Side chains at the interface of a nanobody and a NIPSNAP protein

The starting design is a nanobody modelled against the helices and strands of its target, a NIPSNAP domain-containing protein from Alphaproteobacteria. All structures and binding effects here are predicted by computer, not measured in a laboratory.

Target sequence: MIIDHRTYYTKAARTGDFLSLWERMALPYQMKYLEDFIGMFTCDVGDLSQIVHLWRYENQGERERRRTEMYQDPGWLQYIEELKASELLVKMENKILKPVSFSPMQ

Starting design: QVQLQESGGGLVQAGGSLRLSCAASGTLSKFNAAGWYRQAPGKEREFVATIDKDGETDYADSVKGRFTISRDNAKNTVYLQMNSLKPEDTAVYYCAVSLLFPDDPAYWGQGTQVTVSS

Structure prediction before any mutation:
């Protein structure tokens, strides 16, 4: 299995606005198309502009297939247009993680 | 919706050059980024290069100084100039475009084979 570890960086004091937009317009489509939602987390200490968002997949091929299917949905594309127009995000980073042998999650 | 078609792959000797092209069926300027990825047999697909709508580029360390990405919005085409090719560059090369973030591709091409002989 793999984990898609995504970090979103918002403009100062705009994390709540991004979370509201994401819950309303992105969450239904990610739940429809993607595999296993682990969670979405804000930072309580450190860089308060960051949001950590984690998804589990069987492998990178499944991740690519599911995300490709999601990008064909007009509702997802409408979220993308709203997010672009909002200018809430400064950047995003992702890492594809694999468990080591002693990780409880395998 | 959007179709991407790669071309320009083939067989080349080590030290040689190839230029890959990716023709988009839609307006390329709609995408925040375009990029090239590659997949060698038995390996995961890996990042090669991206270029955003403002012309800012990024490269994998393994190709810096040898590969150059460019785009021609009038022709709806993205290019990858590959110089000083090595056997390790042998892979299927995929074009991809992103709607928002460069490392979040929305649409992919079918791929073109590049084979570098020693």
């Amino acid at each position: 299995m793999i984990i898609d570890h995504r970090t979103y960086y918002t403009k100062a004091a705009r994390t709540g606005d991004f979370l509201s937009l994401w819950e309303r317009m992105a969450l239904p489509y990610q739940m429809k198309y993607l595999e296993d939602f682990i969670g979405m987390f804000t930072c309580d200490v450190g860089d308060l502009s960051q949001i950590v968002h984690l998804w589990r997949y069987e492998n990178q091929g499944e991740r690519e297939r599911r995300r490709t299917e999601m990008y064909q949905d007009p509702g997802w594309l409408q979220y993308i247009e709203e997010l672009k127009a909002s200018e809430l995000l400064v950047k995003m980073e992702n890492k594809i993680l694999k468990p080591v042998s002693f990780s409880p999650m395998q | 919706q959007v179709q991407l078609q790669e071309s320009g792959g083939g067989l080349v000797q080590a030290g040689g050059s190839l230029r890959l092209s990716c023709a988009a069926s839609g307006t390329l300027s709609k995408f925040n980024a375009a990029g090239w990825y590659r997949q060698a047999p038995g390996k995961e697909r890996e990042f090669v290069a991206t270029i955003d709508k403002d012309g800012e580029t990024d490269y994998a360390d393994s190709v810096k100084g040898r590969f150059t990405i460019s785009r021609d919005n009038a022709k709806n085409t993205v290019y990858l100039q590959m110089n000083s090719l090595k056997p390790e560059d042998t892979a299927v090369y995929y074009c991809a475009v992103s709607l928002l973030f460069p490392d979040d591709p929305a649409y992919w091409g079918q791929g073109t084979q590049v084979t570098v002989s020693s």

Residues are numbered sequentially along each chain, not by an antibody scheme. The binder's CDR3 loop supplies most of the interface. Its Leu99, Leu100, Ala106 and Tyr107 cover a helical surface formed by target Tyr71, Ile80, Leu83 and Lys84. Its Phe101 lies against target Leu89, Lys91 and Met92, and its Asp104 forms salt bridges with target Arg6 and Arg67. In the binder's framework, Glu44 meets target Gln60 and Arg45 pairs with target Glu64.

Each step makes substitutions in the working design, the best binder so far, and is compared with it.

What happens on changing aspartate 103 to asparagine, where the aspartate only grazes target Met92, Glu93 and Asn94?

Prediction: The substitution brings a predicted gain and enters the working design. Asn103 hydrogen bonds to the backbone of target Met92. An amide can donate a hydrogen bond where a carboxylate cannot, and removing a negative charge near target Glu93 may also help.

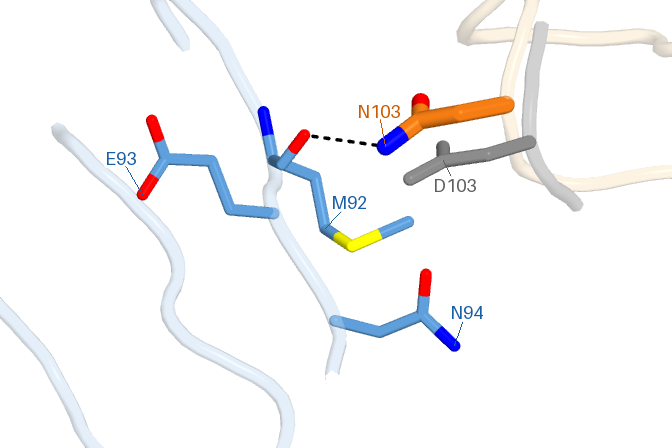
Aspartate 103 to asparagine, with the old side chain gray, the new one orange, and target Met92, Glu93 and Asn94 blue. Dashes in these pictures mark polar contacts in a single prediction; the description keeps to bonds found in a majority of the models.

What about leucine 99 to glutamate with leucine 100 to phenylalanine, when the first leucine rests on target Tyr71 and Ile80 and the second on target Ile80, Leu83 and Lys84?

Prediction: This variant is a poorer predicted binder and is set aside. Glu99 gains a salt bridge with target Lys84, but both positions lose target Ile80. The new charge pair probably cannot repay the lost hydrophobic packing.

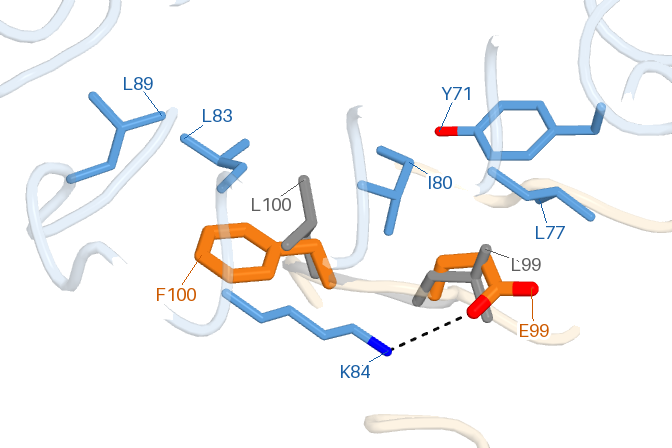
Leucine 99 to glutamate and leucine 100 to phenylalanine, with target Tyr71, Ile80, Leu83 and Lys84.

Binder Leu99 and Tyr107 meet target Tyr71, while binder Phe101 and Asn103 meet target Met92. What follows from leucine 99 to methionine, phenylalanine 101 to tyrosine, asparagine 103 to serine and tyrosine 107 to arginine?

Prediction: A large predicted loss leaves the working design unchanged. The variant cannot be placed reliably on the target. Disturbing the helix and strand contacts together may be too much, but no single substitution can be blamed.

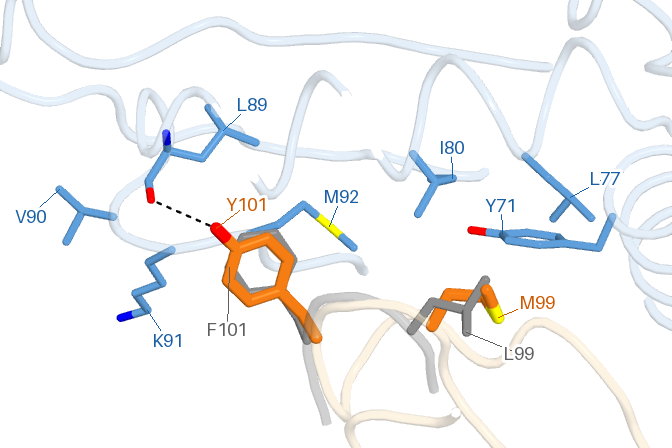
Phenylalanine 101 to tyrosine and leucine 99 to methionine, with target Tyr71, Ile80, Leu89 and Met92.

How does leucine 99 to asparagine fare with aspartate 104 to glutamate, given that the leucine covers target Tyr71 and Ile80 and the aspartate bridges target Arg6 and Arg67?

Prediction: The pair is predicted to be very damaging and is dropped. Glu104 keeps the salt bridges, and Asn99 hydrogen bonds to target Tyr71 and Lys84 but leaves Ile80. Binder Asn103 also loses its bond to target Met92. The added polar contacts seem a poor exchange for the original fit.

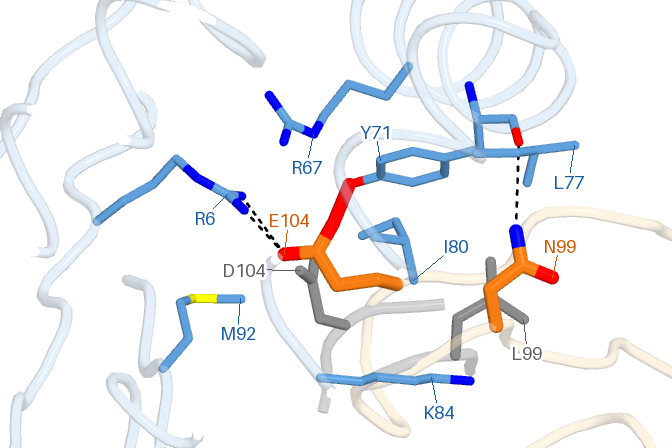
Aspartate 104 to glutamate and leucine 99 to asparagine, with target Arg6, Arg67, Tyr71 and Ile80.

Binder Lys30 brushes target Lys84, Phe101 lies along target Leu89 to Met92, Asp104 holds the target arginines, and Ala106 touches target Tyr71. What comes of lysine 30 to aspartate, phenylalanine 101 to tyrosine, aspartate 104 to tyrosine and alanine 106 to methionine?

Prediction: The result is a far poorer predicted binder and is discarded. No dependable binding arrangement emerges. Removing the charge that pairs with the arginines is one plausible cause among several.

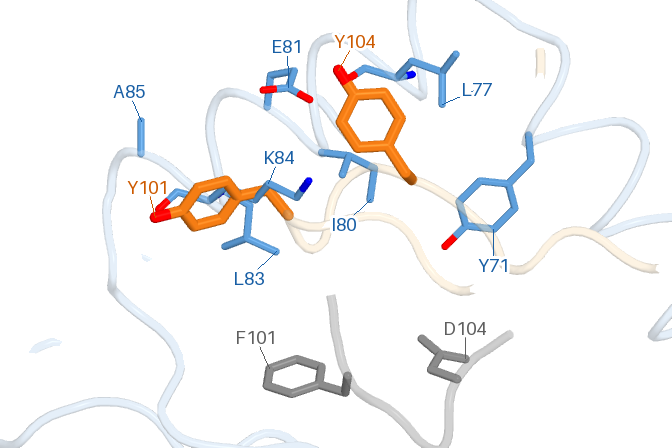
Aspartate 104 to tyrosine and phenylalanine 101 to tyrosine, overlaid on the earlier design's pose, with target Tyr71, Ile80 and Lys84.

What does aspartate 104 to threonine do alone, at the position that pairs with target Arg6 and Arg67 and touches Met92?

Prediction: It causes a large predicted loss, so Asp104 stays. The binder's placement becomes uncertain. Neutral threonine cannot form salt bridges, which suggests that the carboxylate anchors the loop.

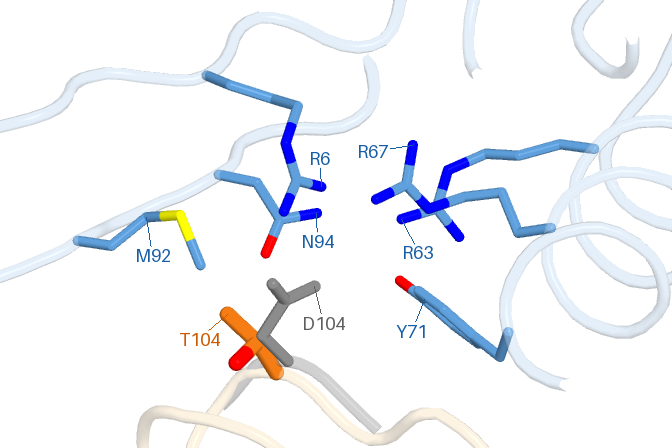
Aspartate 104 to threonine, with target Arg6, Arg67 and Met92.

In CDR1, what is the effect of leucine 28 to threonine with serine 29 to valine, where neither original residue touches the target consistently?

Prediction: The pair is predicted to be advantageous and is carried forward. Val29 just reaches target Glu81, and the backbone of binder Val2 gains a hydrogen bond to target Gln72, although binder Glu44 loses its links to target Gln60 and Lys98. The binder may settle differently against the helices, but neither substitution can be credited alone.

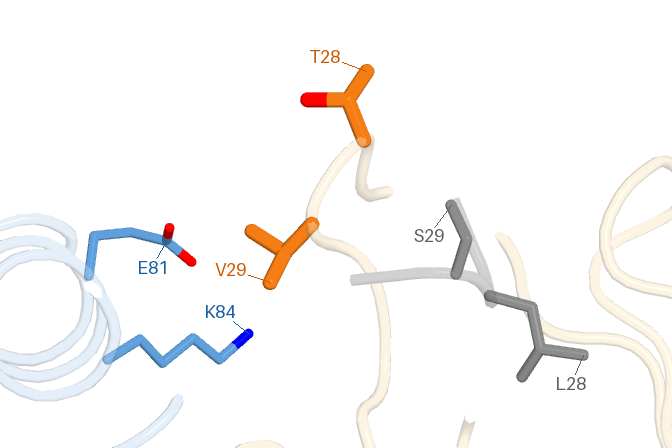
Serine 29 to valine and leucine 28 to threonine, with the old binder overlaid on the new pose beside target Glu81 and Lys84.

What about phenylalanine 31 to isoleucine, at a position with no lasting target contact?

Prediction: The substitution is predicted to be tolerated, with essentially no change, and is not adopted. Ile31 also stays off the target. Binder Glu44 regains target Lys98 while binder Val2 loses target Gln72, shifts that may cancel.

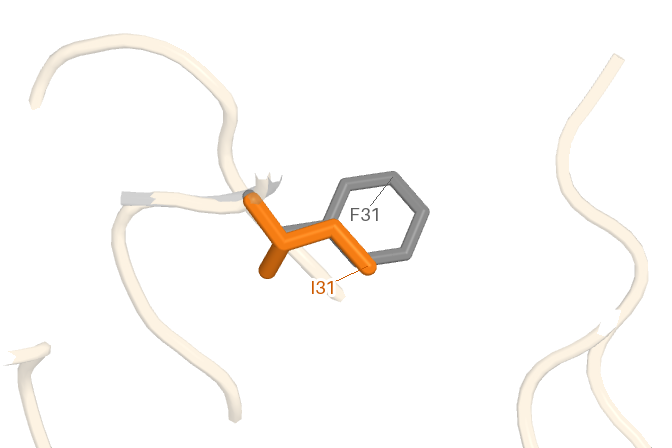
Phenylalanine 31 to isoleucine, with no target residue near enough to show.

What if phenylalanine 31 to isoleucine comes with asparagine 32 to aspartate, alanine 34 to methionine and proline 105 to valine, where only the asparagine even skims the target, at Lys84?

Prediction: This is a better predicted binder and becomes the working design. None of the new residues makes steady target contact. Binder Val29 now nestles against target Leu77 and Glu81, while binder Leu100 loses target Ile80. The loops may be reshaped indirectly, but the contacts do not reveal which substitution helps.

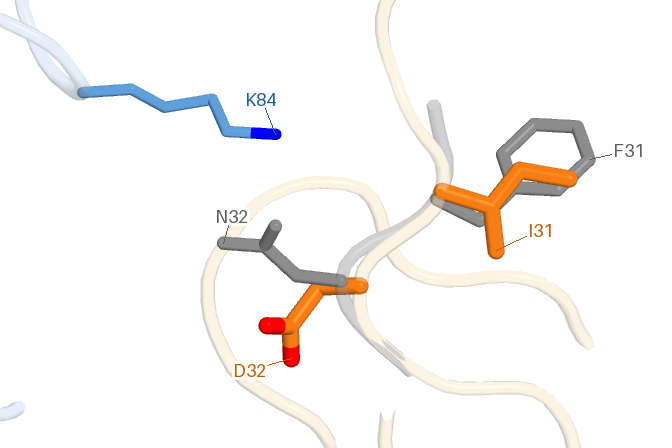
Asparagine 32 to aspartate and phenylalanine 31 to isoleucine, with target Lys84.

How does the design respond to alanine 106 to isoleucine, where the alanine sits against target Tyr71?

Prediction: The predicted loss is large, and alanine is retained. Ile106 still touches target Tyr71, but binder Gln1 and Val2 lose target Gln72, and binder Phe101 loses target Val90. The branched side chain probably needs more room than exists, displacing other parts of the binder.

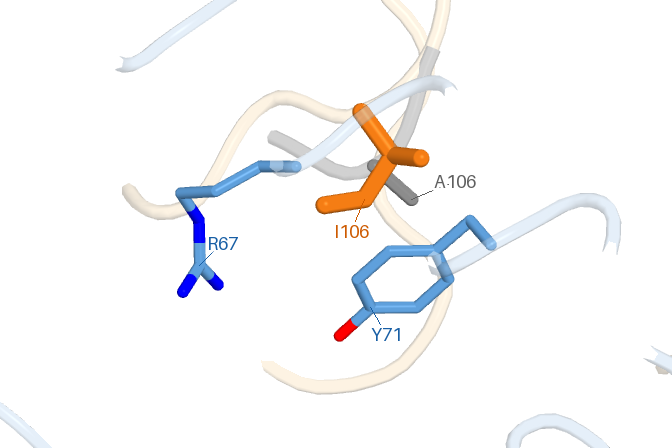
Alanine 106 to isoleucine, with target Arg67 and Tyr71.

Binder Leu100 now leans on target Leu83 and Lys84. What does leucine 100 to alanine do?

Prediction: It is predicted to be damaging and is not kept. Ala100 loses target Leu83 and scarcely reaches Lys84, and binder Phe101 slips from target Val90. A methyl group seems too short to cover this patch.

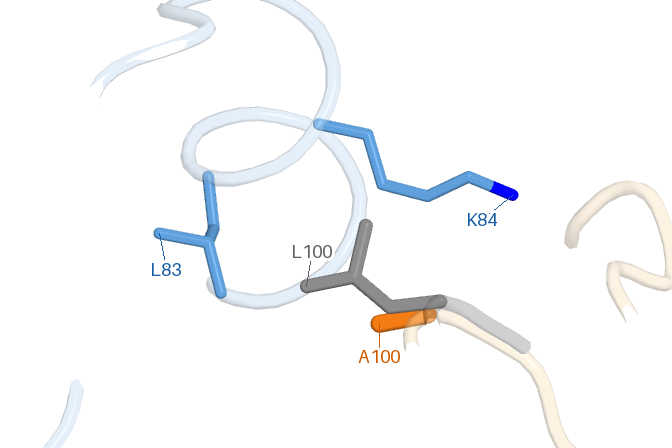
Leucine 100 to alanine, with target Leu83 and Lys84.

Binder Leu99 covers target Tyr71 and Ile80, and binder Tyr107 both touches target Tyr71 and hydrogen bonds to its backbone. What follows from leucine 99 to glycine with tyrosine 107 to phenylalanine?

Prediction: A far poorer predicted binder results, and the working design stands. Gly99 keeps only a backbone hydrogen bond to target Lys84. Phe107 retains the ring contact but has no hydroxyl for the hydrogen bond. Either loss could matter, as could the flexibility of glycine.

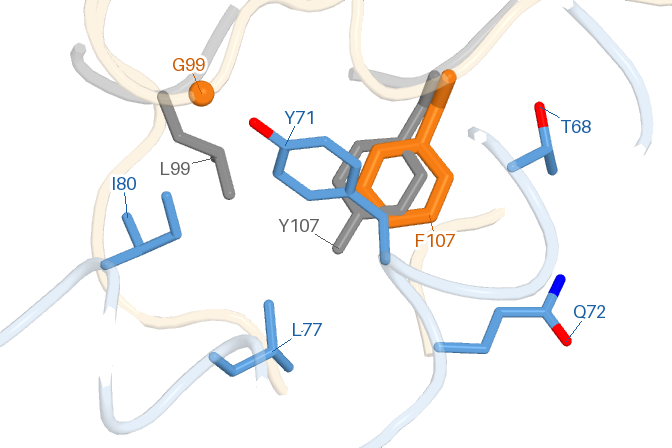
Leucine 99 to glycine and tyrosine 107 to phenylalanine, with target Tyr71, Gln72 and Ile80.

Binder Thr28 skims target Leu77 and Glu81, Phe101 and Asn103 engage the target strand at Met92, and Tyr107 bonds to target Tyr71. What comes of threonine 28 to isoleucine, phenylalanine 101 to leucine, asparagine 103 to isoleucine and tyrosine 107 to phenylalanine?

Prediction: This step is predicted to be severely damaging and is discarded. Leu101 touches target Met92 and Glu93 but gives up Leu89, Val90 and Lys91. Ile103 and Phe107 lose the hydrogen bonds to the target backbone, which nonpolar contact apparently fails to replace.

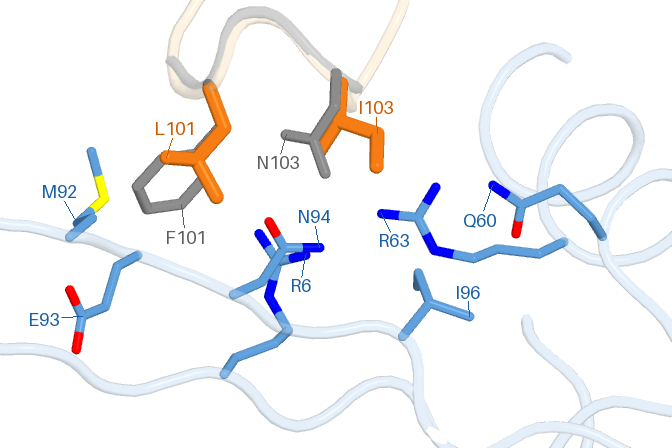
Phenylalanine 101 to leucine and asparagine 103 to isoleucine, with the old binder overlaid on the new pose beside target Met92, Glu93 and Asn94.

Binder Val29 and, more faintly, Thr28 touch target Leu77 and Glu81, while binder Glu56 has no steady partner and Asn103 bonds to target Met92. What about threonine 28 to phenylalanine, valine 29 to serine, glutamate 56 to serine and asparagine 103 to glutamine?

Prediction: Together they give a large predicted loss, and none is kept. Gln103 preserves the backbone bond, and Phe28 and Ser56 stay clear of the target. Ser29 trades packing for hydrogen bonds to target Glu81 and Lys84. That trade may contribute, as may the lost bonds from binder Val2 and Tyr107 to target Gln72 and Tyr71.

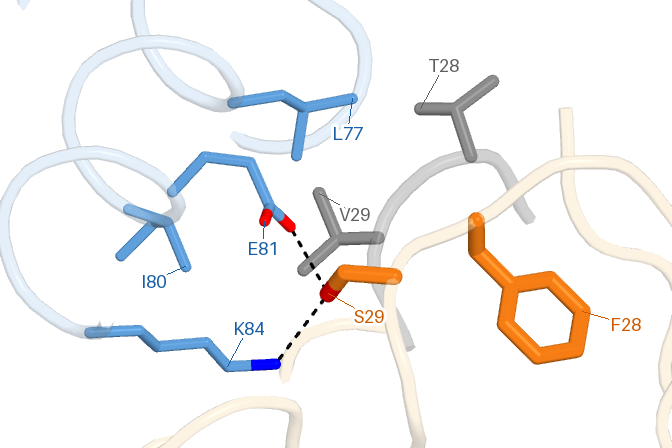
Valine 29 to serine and threonine 28 to phenylalanine, with target Leu77, Glu81 and Lys84.

With those same starting contacts, and binder Met34 off the interface, what results from threonine 28 to isoleucine, valine 29 to serine, methionine 34 to alanine and asparagine 103 to aspartate?

Prediction: The variant is a much poorer predicted binder and is dropped. Ser29 hydrogen bonds to target Glu81 but leaves Leu77, and Asp103 loses target Met92, merely grazing Asn94. Ile28 and Ala34 make no lasting contact. Undoing parts of the earlier gains probably explains the decline.

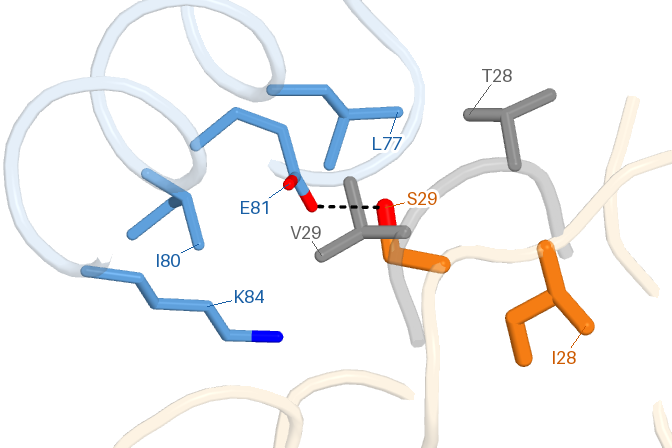
Valine 29 to serine and threonine 28 to isoleucine, with target Leu77, Glu81 and Lys84.

What does valine 29 to glutamate do, where the valine rests against target Leu77 and Glu81?

Prediction: It is predicted to be highly damaging, so valine remains. Glu29 holds no steady contact, and binder Val2 loses target Gln72, although binder Lys30 gains a salt bridge with target Glu81. Lost packing and repulsion between the glutamates are likely causes.

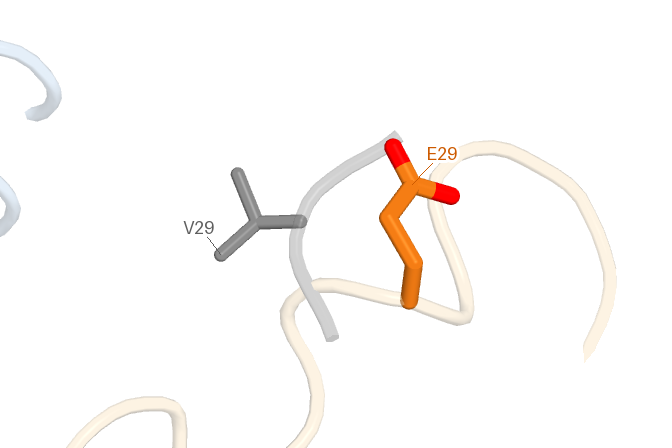
Valine 29 to glutamate, with the old binder overlaid on the new pose and no target residue near enough to show.

Binder Leu99, Leu100 and Ala106 line the target helices, and Asp104 pairs with the target arginines. What follows from leucine 99 to tryptophan, leucine 100 to aspartate, aspartate 104 to glutamate and alanine 106 to leucine?

Prediction: A steep predicted loss rules out this set. The model finds no trustworthy placement, so crowding near target Tyr71 and a charge on a hydrophobic patch are only possible explanations.

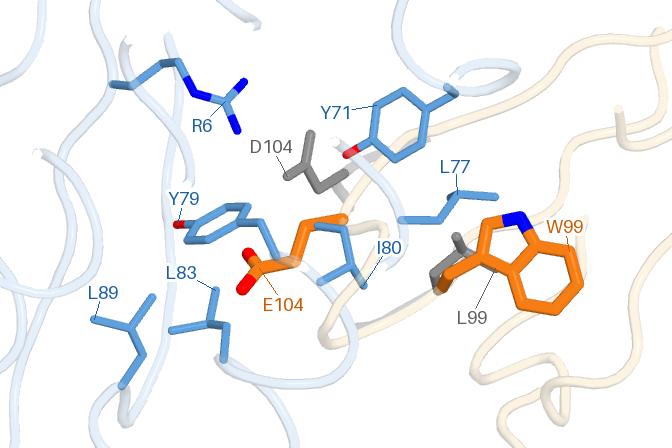
Aspartate 104 to glutamate and leucine 99 to tryptophan, overlaid on the earlier design's pose, with target Arg6, Tyr71 and Ile80.

Binder Thr28 brushes target Leu77 and Glu81, Leu99 and Ala106 share target Tyr71, and Leu100 meets target Leu83 and Lys84. What about threonine 28 to valine, leucine 99 to threonine, leucine 100 to valine and alanine 106 to serine?

Prediction: This is a far poorer predicted binder and is not adopted. Val28 and Ser106 keep similar contacts, and Val100 shifts to target Ile80 and Leu83. Thr99 no longer covers target Tyr71 or Ile80, a likely cost, though this step does not isolate it.

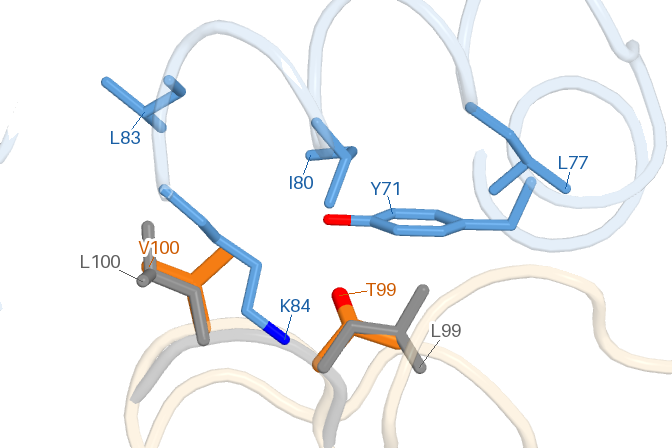
Leucine 99 to threonine and leucine 100 to valine, with target Tyr71, Ile80, Leu83 and Lys84.

The best design overall carries Thr28, Val29, Ile31, Asp32, Met34, Asn103 and Val105. It is a far better predicted binder than the starting design, with a confidently modelled interface.

Final design: QVQLQESGGGLVQAGGSLRLSCAASGTTVKIDAMGWYRQAPGKEREFVATIDKDGETDYADSVKGRFTISRDNAKNTVYLQMNSLKPEDTAVYYCAVSLLFPNDVAYWGQGTQVTVSS

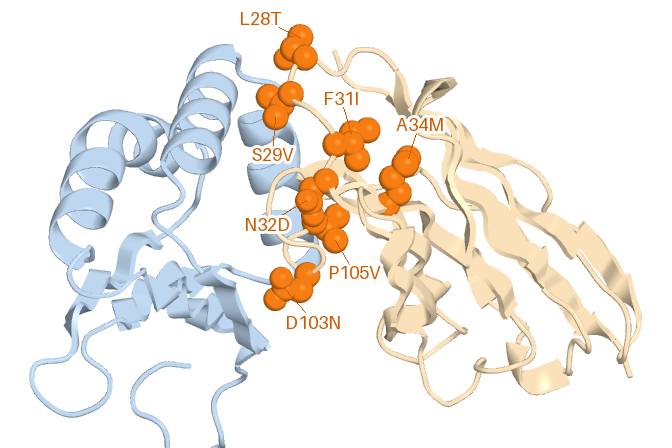
The final complex, with the target pale blue, the binder pale orange, and side chains that differ from the start as orange spheres.

What does this target want from a binder?

The predictions favor a hydrophobic CDR3 surface held by well-placed polar groups. Leucines at binder positions 99 and 100 cover target Tyr71, Ile80, Leu83 and Lys84, phenylalanine at 101 spans target Leu89 to Met92, and a small alanine at 106 fits against target Tyr71. Binder Asp104 supplies the negative charge for target Arg6 and Arg67, while the amide of binder Asn103 and the hydroxyl of Tyr107 bond to the target backbone. In CDR1, a compact nonpolar residue at 29 suits target Leu77 and Glu81, and residues outside the interface may help indirectly.

Single substitutions argue against losing the acid at binder position 104, adding bulk at 106, trimming 100, or placing a negative charge at 29 or 103. Combined substitutions suggest, less directly, leaving binder Leu99, Phe101 and Tyr107 intact. In these predictions, new hydrogen bonds or salt bridges do not make up for packing surrendered at 29 or 99.